Target, a DUF2383 domain-containing protein from Vibrio: MSNQNILSIVNLIKSGNIIYERAISNIKSDKMKNNLFDIYTVKKCAELKLRSLTYYAKNQQDEIPASYTINARERCIEAEEKNGTSNEDLYLMHLEGVEKKIISDIESLLTTTPNLEGKNKLQKVKNEMENCRDQIHRMREH

Starting binder, a 113-residue nanobody: DVQLQASGGGSVQAGGSLRLSCVASQNLSQFVQLGWYRQVPGSQRERVALILEKFTFLAGSVEGRFTISRDNAKNSIYLQMNNLKPEDSAVYYCRAQTFDSYWGQGTQVTVSS

Predicted starting complex, target first:
């Protein structure tokens, strides 16, 4: 497994977590904030789990936020400025998209790297991200 | 390994105040989440107050009455409890989380009417 691929997934999680932070800060519904706070905790723990895999590489560093999330953040900021109204579905839409991208990237790495040290940990993180995606999807349906 | 030592519980009349303390054996900066939970017999532990990164969170039932804080120099987490009510009687547990959760041993709070 390429250390660069794991770093890419860590960067995506880390950059996506900024959207969670904005959602928690701007959404007014206490019930929704509680749900997002629980999901955000899982996301931060997943970030730490994957960072432990990157320390074995020693020669790589986490330098740049994932570009995938930059556009999502900009659109959320624009909506926040427009009327001060929280746009709950806009945040949830982008968060669901980030989770789908993370899951896809992990699955791609798992399928291309048999006999990988840390494969079990990466699989567990994938399962956790699938649960996060499903929770966000359910929040959007109501 | 990480150890948490909770203290500051006791008996108090309704309307009174208590301050709970929890001392960690390691630097607090290594934890993702720090917080206080409480439990009455026969119920699940319930979330009272959390610190996660730059966010703090209080359960609705204690908002405006309780304050969570931390002192990194003392490796300590605090719960200031004001205007206590009999419903606040419980065993209070501190928690610190990374990959795993670490729990304090609990400290009893009893509020009499």
């Amino acid at each position: 497994m390429s250390n660069q691929n794991i770093l890419s997934i860590v960067n995506l999680i880390k950059s996506g977590n900024i959207i969670y932070e904005r959602a928690i800060s701007n959404i007014k519904s206490d019930k929704m904030k509680n749900n997002l706070f629980d999901i955000y905790t899982v996301k931060k723990c997943a970030e730490l789990k994957l960072r432990s895999l990157t320390y074995y590489a020693k020669n790589q560093q986490d330098e740049i936020p994932a570009s995938y999330t930059i556009n999502a953040r900009e659109r959320c900021i624009e909506a926040e400025e427009k009327n001060g109204t929280s746009n709950e579905d806009l945040y949830l839409m982008h968060l669901e998209g980030v989770e789908k991208k993370i899951i896809s990237d992990i699955e791609s790495l798992l399928t291309t790297t048999p006999n990988l040290e840390g494969k079990n940990k990466l699989q567990k993180v994938k399962n956790e991200m699938e649960n996060c995606r499903d929770q966000i999807h359910r929040m959007r349906e109501h | 390994d990480v150890q948490l030592q909770a203290s500051g519980g006791g008996s108090v009349q309704a309307g009174g105040s208590l301050r709970l303390s929890c001392v960690a054996s390691q630097n607090l900066s290594q934890f993702v989440q720090l917080g206080w939970y409480r439990q009455v017999p026969g119920s699940q532990r319930e979330r009272v107050a959390l610190i996660l990164e730059k966010f703090t969170f209080l359960a609705g039932s204690v908002e405006g009455r309780f304050t969570i804080s931390r002192d990194n120099a003392k490796n300590s987490i605090y719960l200031q409890m004001n205007n206590l009510k009999p419903e606040d009687s419980a065993v209070y547990y501190c928690r610190a989380q990374t990959f795993d959760s670490y729990w304090g041993q609990g400290t009893q709070v009893t509020v009499s009417s």

The site lies on the target's helices, where hydrophobic I24, F37, Y40 and L48 mix with polar N34 and T41 and charged E21, D38, K44 and K49. The nanobody meets it with all three CDR loops and with framework R47, which forms a salt bridge to target D38. Nanobody residues are numbered sequentially, not by an antibody scheme.

Every structure and outcome here is a computed prediction, and none is a laboratory measurement. Each mutant is built on and compared with the template, the best design so far, and all mutations are in the binder.

Q: In CDR2, F57 lies against target N34 and F37. What does F57W do?

A: It is expected to make little difference. W57 keeps the N34 contact but loses F37, so the larger ring seems to add nothing in this setting. The starting design remains the template.

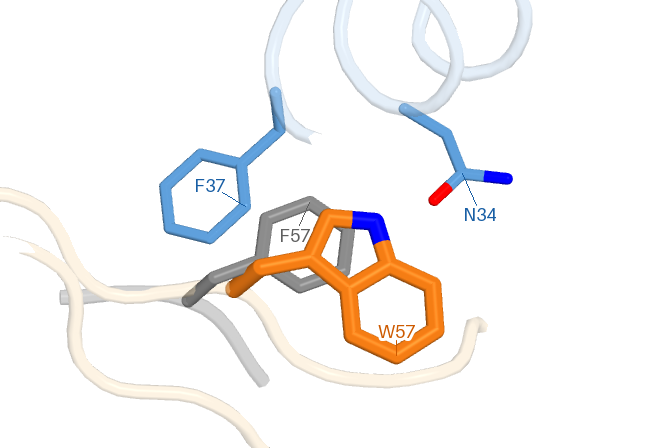
F57W beside target N34 and F37, with the old side chain in gray, the new one in orange and target residues in blue. In every panel, a dashed line is a polar contact in that particular model; the text goes by what most predictions agree on, which may be fewer bonds.

Q: Binder L52 rests on target F37, Y40 and T41, K54 has no lasting contact, and F99 in CDR3 meets target L48 and K49. How do L52E, K54D and F99I fare together?

A: The predicted result is a draw, and the template stays. E52 forms a salt bridge with target K44, while binder E53 loses its own bridge to that lysine and its Y40 contact. D54 stays free, I99 touches only K49, and binder Q97 gains target T41. One acid appears to stand in for another.

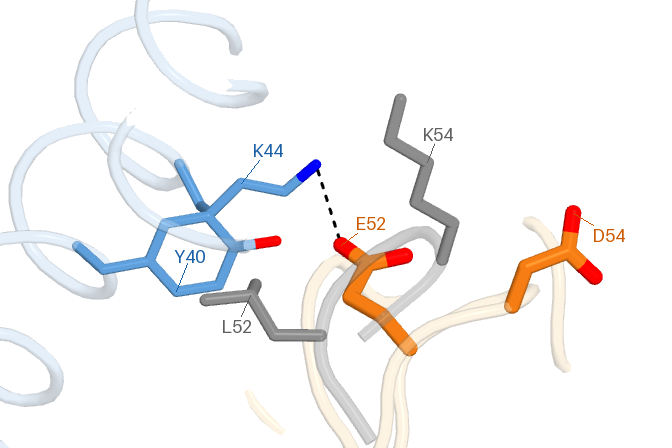
L52E and K54D near target Y40 and K44, with the old binder laid onto the new pose.

Q: L58 in CDR2 makes no consistent contact with the target. What about L58Y?

A: No real change is expected, so it is not kept. Y58 also stays off the target, which probably explains the indifference, although binder E53 loses touch with target Y40.

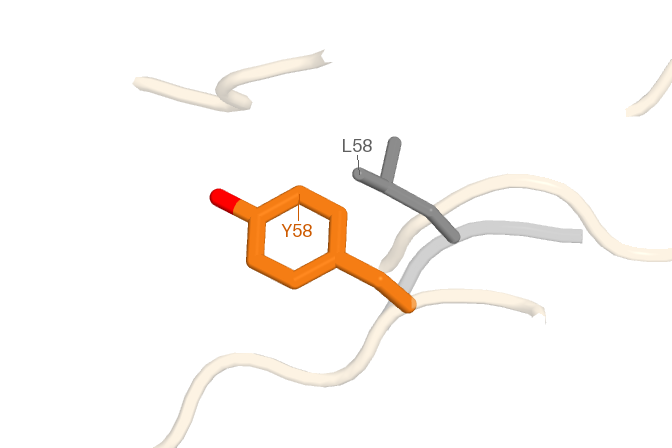
L58Y, with no target residue close enough to be drawn.

Q: Binder E53 leans on target Y40 and K44 and pairs with the lysine's charge. What follows from E53R?

A: This is expected to hurt. The mutant cannot be placed reliably on the target. A likely cause is the charge reversal, which turns attraction to K44 into repulsion.

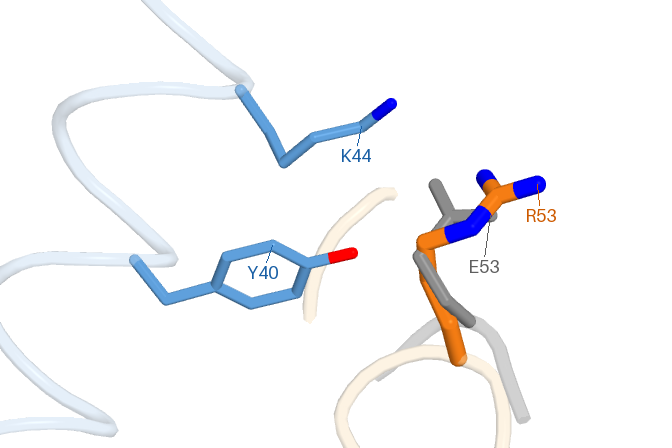
E53R beside target Y40 and K44.

Q: Binder L50 grazes target F37, L52 covers F37, Y40 and T41, and T98 just reaches target C45. What is the effect of L50H, L52R and T98Y?

A: The trio is expected to hurt, and its position on the target is uncertain. Arginine may be unwelcome near target K44, or the larger side chains may crowd the interface, but the three effects cannot be separated.

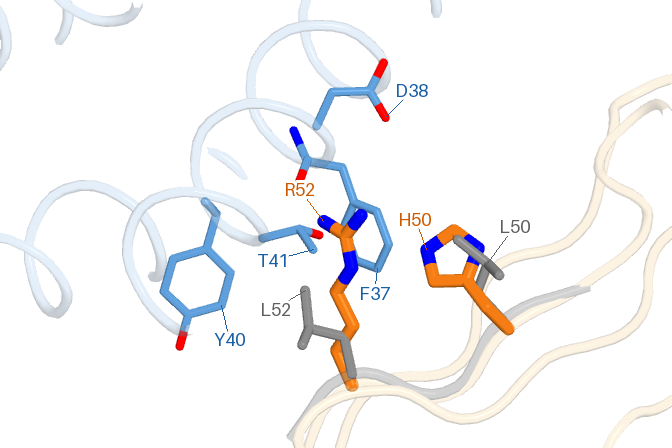
L52R and L50H near target F37, D38, Y40 and T41, with the mutant laid onto the earlier design's pose.

Q: Q33 in CDR1 hydrogen-bonds to target T41, and F99 contacts target L48 and K49. How does Q33T with F99I compare?

A: It is predicted to be about even, leaving the template unchanged. T33 touches T41 without the hydrogen bond, and I99 keeps both of the ring's partners. Neither that bond nor an aromatic at 99 seems essential.

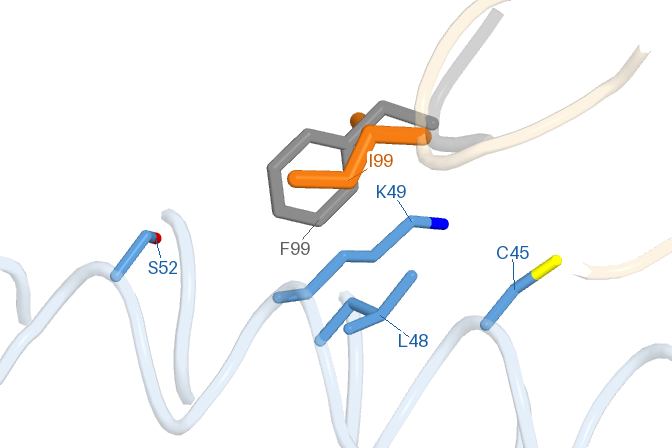
F99I near target C45, L48, K49 and S52.

Q: Binder V32 sits against target K44, and F57 against target N34 and F37. What happens with V32D and F57I?

A: Together they are expected to hurt. No dependable binding pose emerges. An acid near a lysine looks attractive, but valine may be using the hydrocarbon part of K44, which suits aspartate poorly. Losing the ring at 57 could equally be responsible.

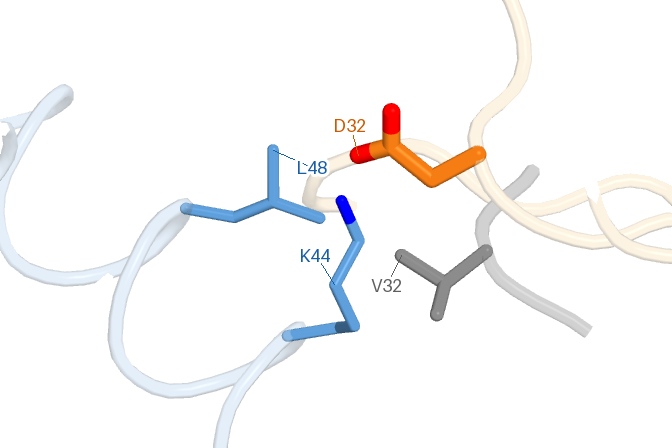
V32D beside target K44 and L48.

Q: In CDR3, T98 brushes target C45 and F99 lies on target L48 and K49. What do T98A and F99V do?

A: They are expected to help, and this mutant becomes the template. A98 lightly touches C45 and L48, while V99 contacts K49. Binder V32 now reaches C45 and L48 as well as K44. Smaller side chains may let the loops settle closer to the helix, though neither mutation is tested alone.

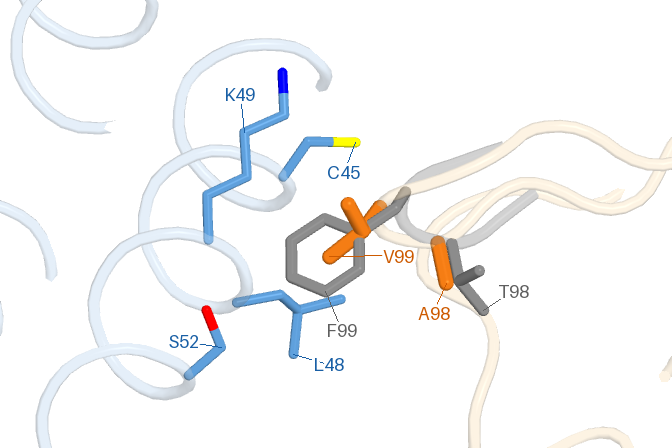
F99V and T98A near target C45, L48, K49 and S52.

Q: Binder L52 still covers target F37, Y40 and T41, and E53 touches Y40 and bridges to K44. What comes of L52I and E53P?

A: The pair is expected to hurt. I52 keeps F37 and Y40 but loses T41, P53 has no lasting contact, and binder V32 slips off target C45. Proline removes the charge and restricts the backbone, so it may reshape CDR2, though isoleucine could share the blame.

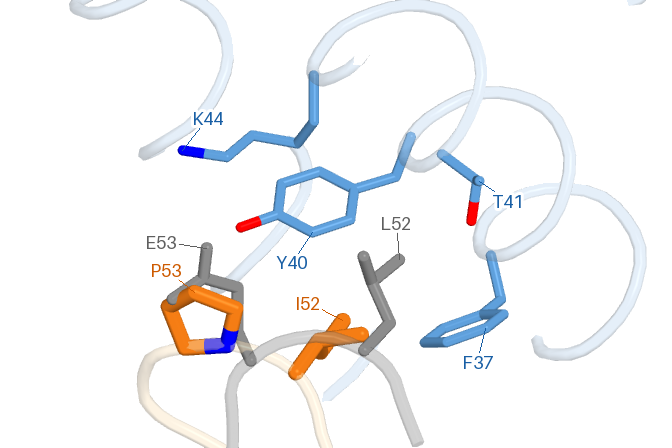
L52I and E53P near target F37, Y40, T41 and K44.

Q: With L52 on target F37, Y40 and T41, and A98 just touching target C45 and L48, what about L52E and A98V?

A: This mutant is expected to hurt badly, and it has no trustworthy placement. L52E was tolerated earlier with different companions, so glutamate alone is an incomplete explanation. Valine may restore unwanted branching at 98, or the current template may accept the acid less well.

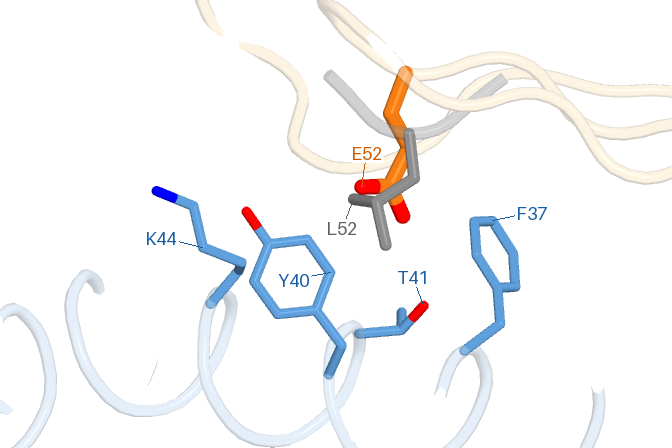
L52E near target F37, Y40, T41 and K44, with the mutant laid onto the earlier design's pose.

Q: Binder V32 contacts target K44, C45 and L48; L52 contacts F37, Y40 and T41; and F55 nestles among E21, I24, F37 and Y40. How do V32K, L52D and F55L fare?

A: They are expected to hurt. K32 loses C45 but keeps L48 and K44, adding a backbone hydrogen bond to the latter. D52 trades leucine's contacts for a salt bridge to K44, binder E53 stops resting against that lysine, and L55 keeps the ring's partners. Binder R47 and the G60 backbone gain hydrogen bonds to target N34 and D30, respectively, and binder K54 bridges to target E21. These polar gains apparently fail to repay the loss of hydrophobic surface.

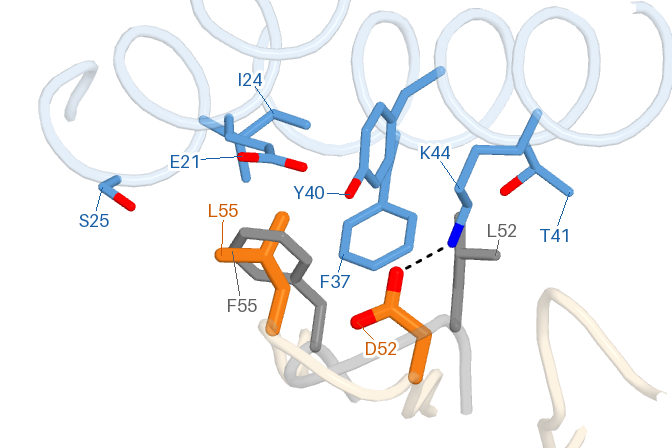
F55L and L52D near target E21, I24, F37, Y40 and K44.

Q: Binder V32 meets target K44, C45 and L48, L50 now rests on target F37, and L52 meets F37, Y40 and T41. What is the outlook for V32N, L50Y and L52H?

A: Expect them to hurt a great deal. The prediction cannot settle on a pose. Three aliphatic side chains become larger and more polar at once, which plausibly disrupts the fit, but no single culprit can be named.

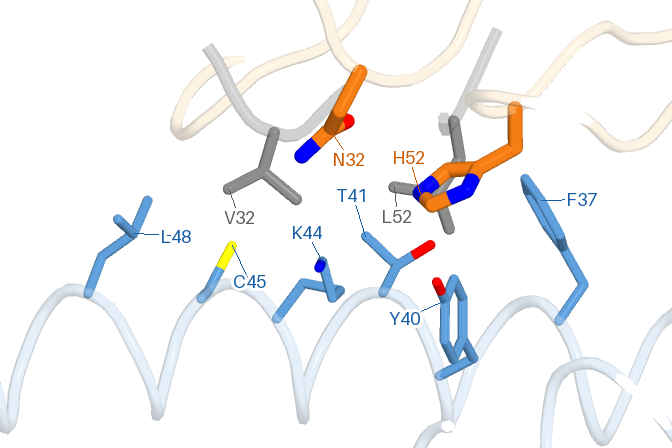
L52H and V32N near target F37, Y40, T41, K44, C45 and L48.

Q: In the current template, F57 touches target K33, N34 and F37. What does F57W do here?

A: This time it is expected to help, and W57 joins A98 and V99 in the template. It gives up K33 but hydrogen-bonds to N34 while staying on F37. Tryptophan offers both an aromatic face and an NH donor, a good match for this mixed patch. The same mutation was neutral earlier, so the CDR3 changes may have shifted how the ring meets the target.

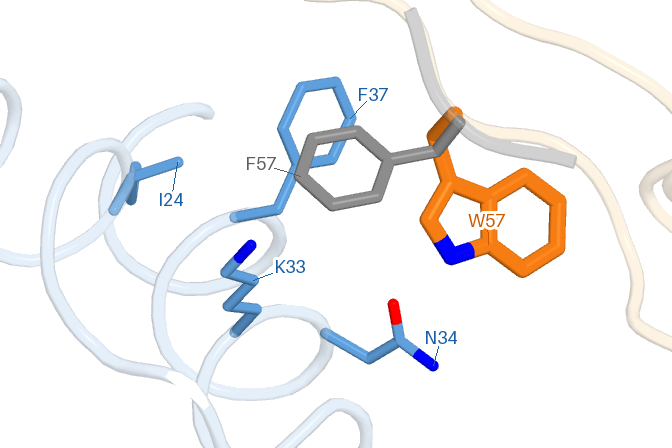
F57W near target I24, K33, N34 and F37.

Q: Binder Q30 and L58 have no lasting target contacts, while L52 lies on target F37, Y40 and T41. What results from Q30D, L52N and L58Y?

A: The combination is expected to hurt. Binder D30 and Y58 stay clear of the target, N52 only skims Y40, and binder E53 loses Y40 and K44, including the salt bridge. CDR2 seems to give up contact with nothing gained in return.

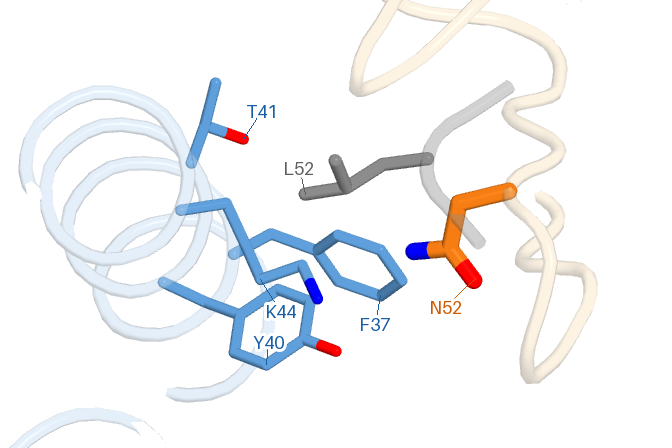
L52N near target F37, Y40, T41 and K44.

Q: Binder Q30 is free, L52 lies on target F37, Y40 and T41, and Q97 in CDR3 touches target C45. What results from Q30D, L52N and Q97L?

A: This set is expected to help greatly, and all three mutations enter the template. L97 stays on C45, binder D30 remains free, and binder K54 gains target E21. N52 only grazes F37 and Y40, and E53 again loses its contacts and salt bridge.

The previous mutant differs only in carrying L58Y instead of Q97L. Since L58Y was neutral earlier, Q97L is the likeliest source of the gain, perhaps because leucine suits the nonpolar cysteine better than an amide does. It is not tested alone, and the contacts do not explain so large a gain.

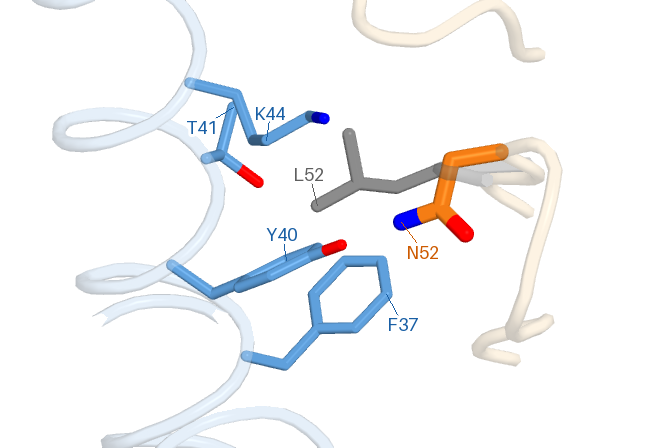
L52N in this mutant, near target F37, Y40, T41 and K44.

Q: Binder L50 rests against target F37. What does L50F do?

A: It is expected to hurt. F50 still touches F37, so the contacts offer no clear explanation. The ring may fit this space less well than leucine does.

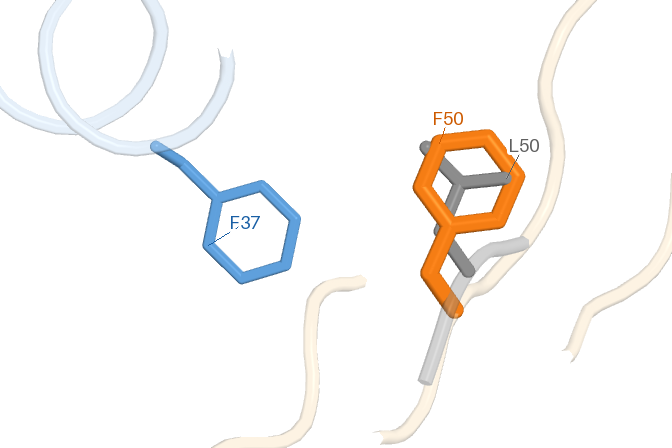
L50F beside target F37.

Q: Binder V32 touches target K44, C45 and L48, L50 touches F37, and F55 touches E21, I24, F37 and Y40. How do V32T, L50V and F55I compare with the template?

A: They are expected to hurt severely. T32 holds only L48, and binder W57 loses its hydrogen bond to target N34. V50 and I55 keep the same partners, binder Q33 gains contact with target F37 and T41, and binder R47 bonds to the N34 backbone. Smaller side chains may reach the same neighbors while filling the space less well, and the more polar threonine may add to the cost.

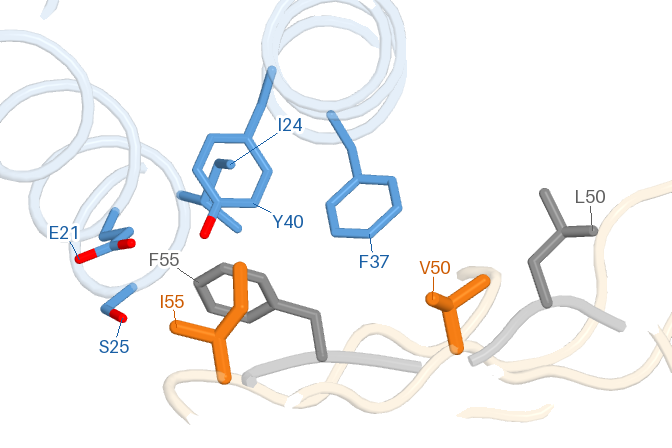
F55I and L50V near target E21, I24, S25, F37 and Y40.

The best design overall carries Q30D, L52N, F57W, Q97L, T98A and F99V. It is predicted to be far better than the start, with a confidently modelled interface.

Final binder: DVQLQASGGGSVQAGGSLRLSCVASQNLSDFVQLGWYRQVPGSQRERVALINEKFTWLAGSVEGRFTISRDNAKNSIYLQMNNLKPEDSAVYYCRALAVDSYWGQGTQVTVSS

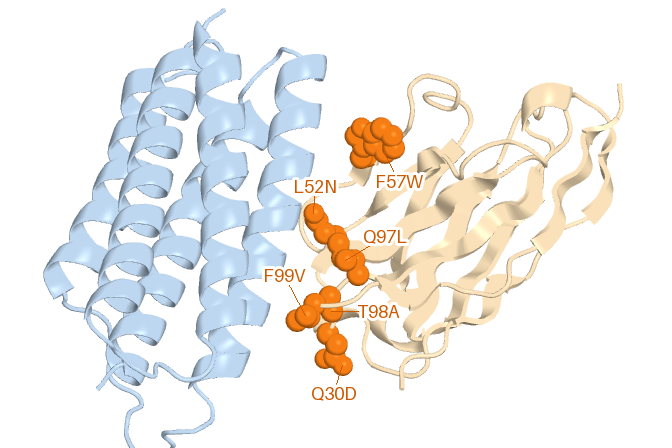
The whole final complex, with the target in pale blue, the binder in pale orange and side chains that differ from the start as orange spheres.

The predictions favor a binder that covers two largely hydrophobic patches. Around target F37, they favor leucine at 50, phenylalanine at 55 reaching E21, I24 and Y40, and tryptophan at 57, which can also bond to N34. Along target K44, C45, L48 and K49, they favor aliphatic side chains: V32, L97, a small A98 and V99. Support for most of these comes from combined mutations, with only L50 and W57 backed by single changes.

Binder Q33 and R47 supply polar links to target T41 and D38, although Q33 appears replaceable and R47 is never varied. Neither leucine at 52 nor the salt bridge from E53 to target K44 is needed in the best design, but replacing L52 succeeds only alongside Q30D and Q97L.

The predictions disfavor arginine at 53 and phenylalanine at 50. Less certainly, they disfavor proline at 53, polar or charged residues at 32, smaller residues at 55, and anything bulkier than alanine at 98. Extra hydrogen bonds and salt bridges do not by themselves make a better predicted binder, and a mutation that is neutral on one template can be expected to help on another.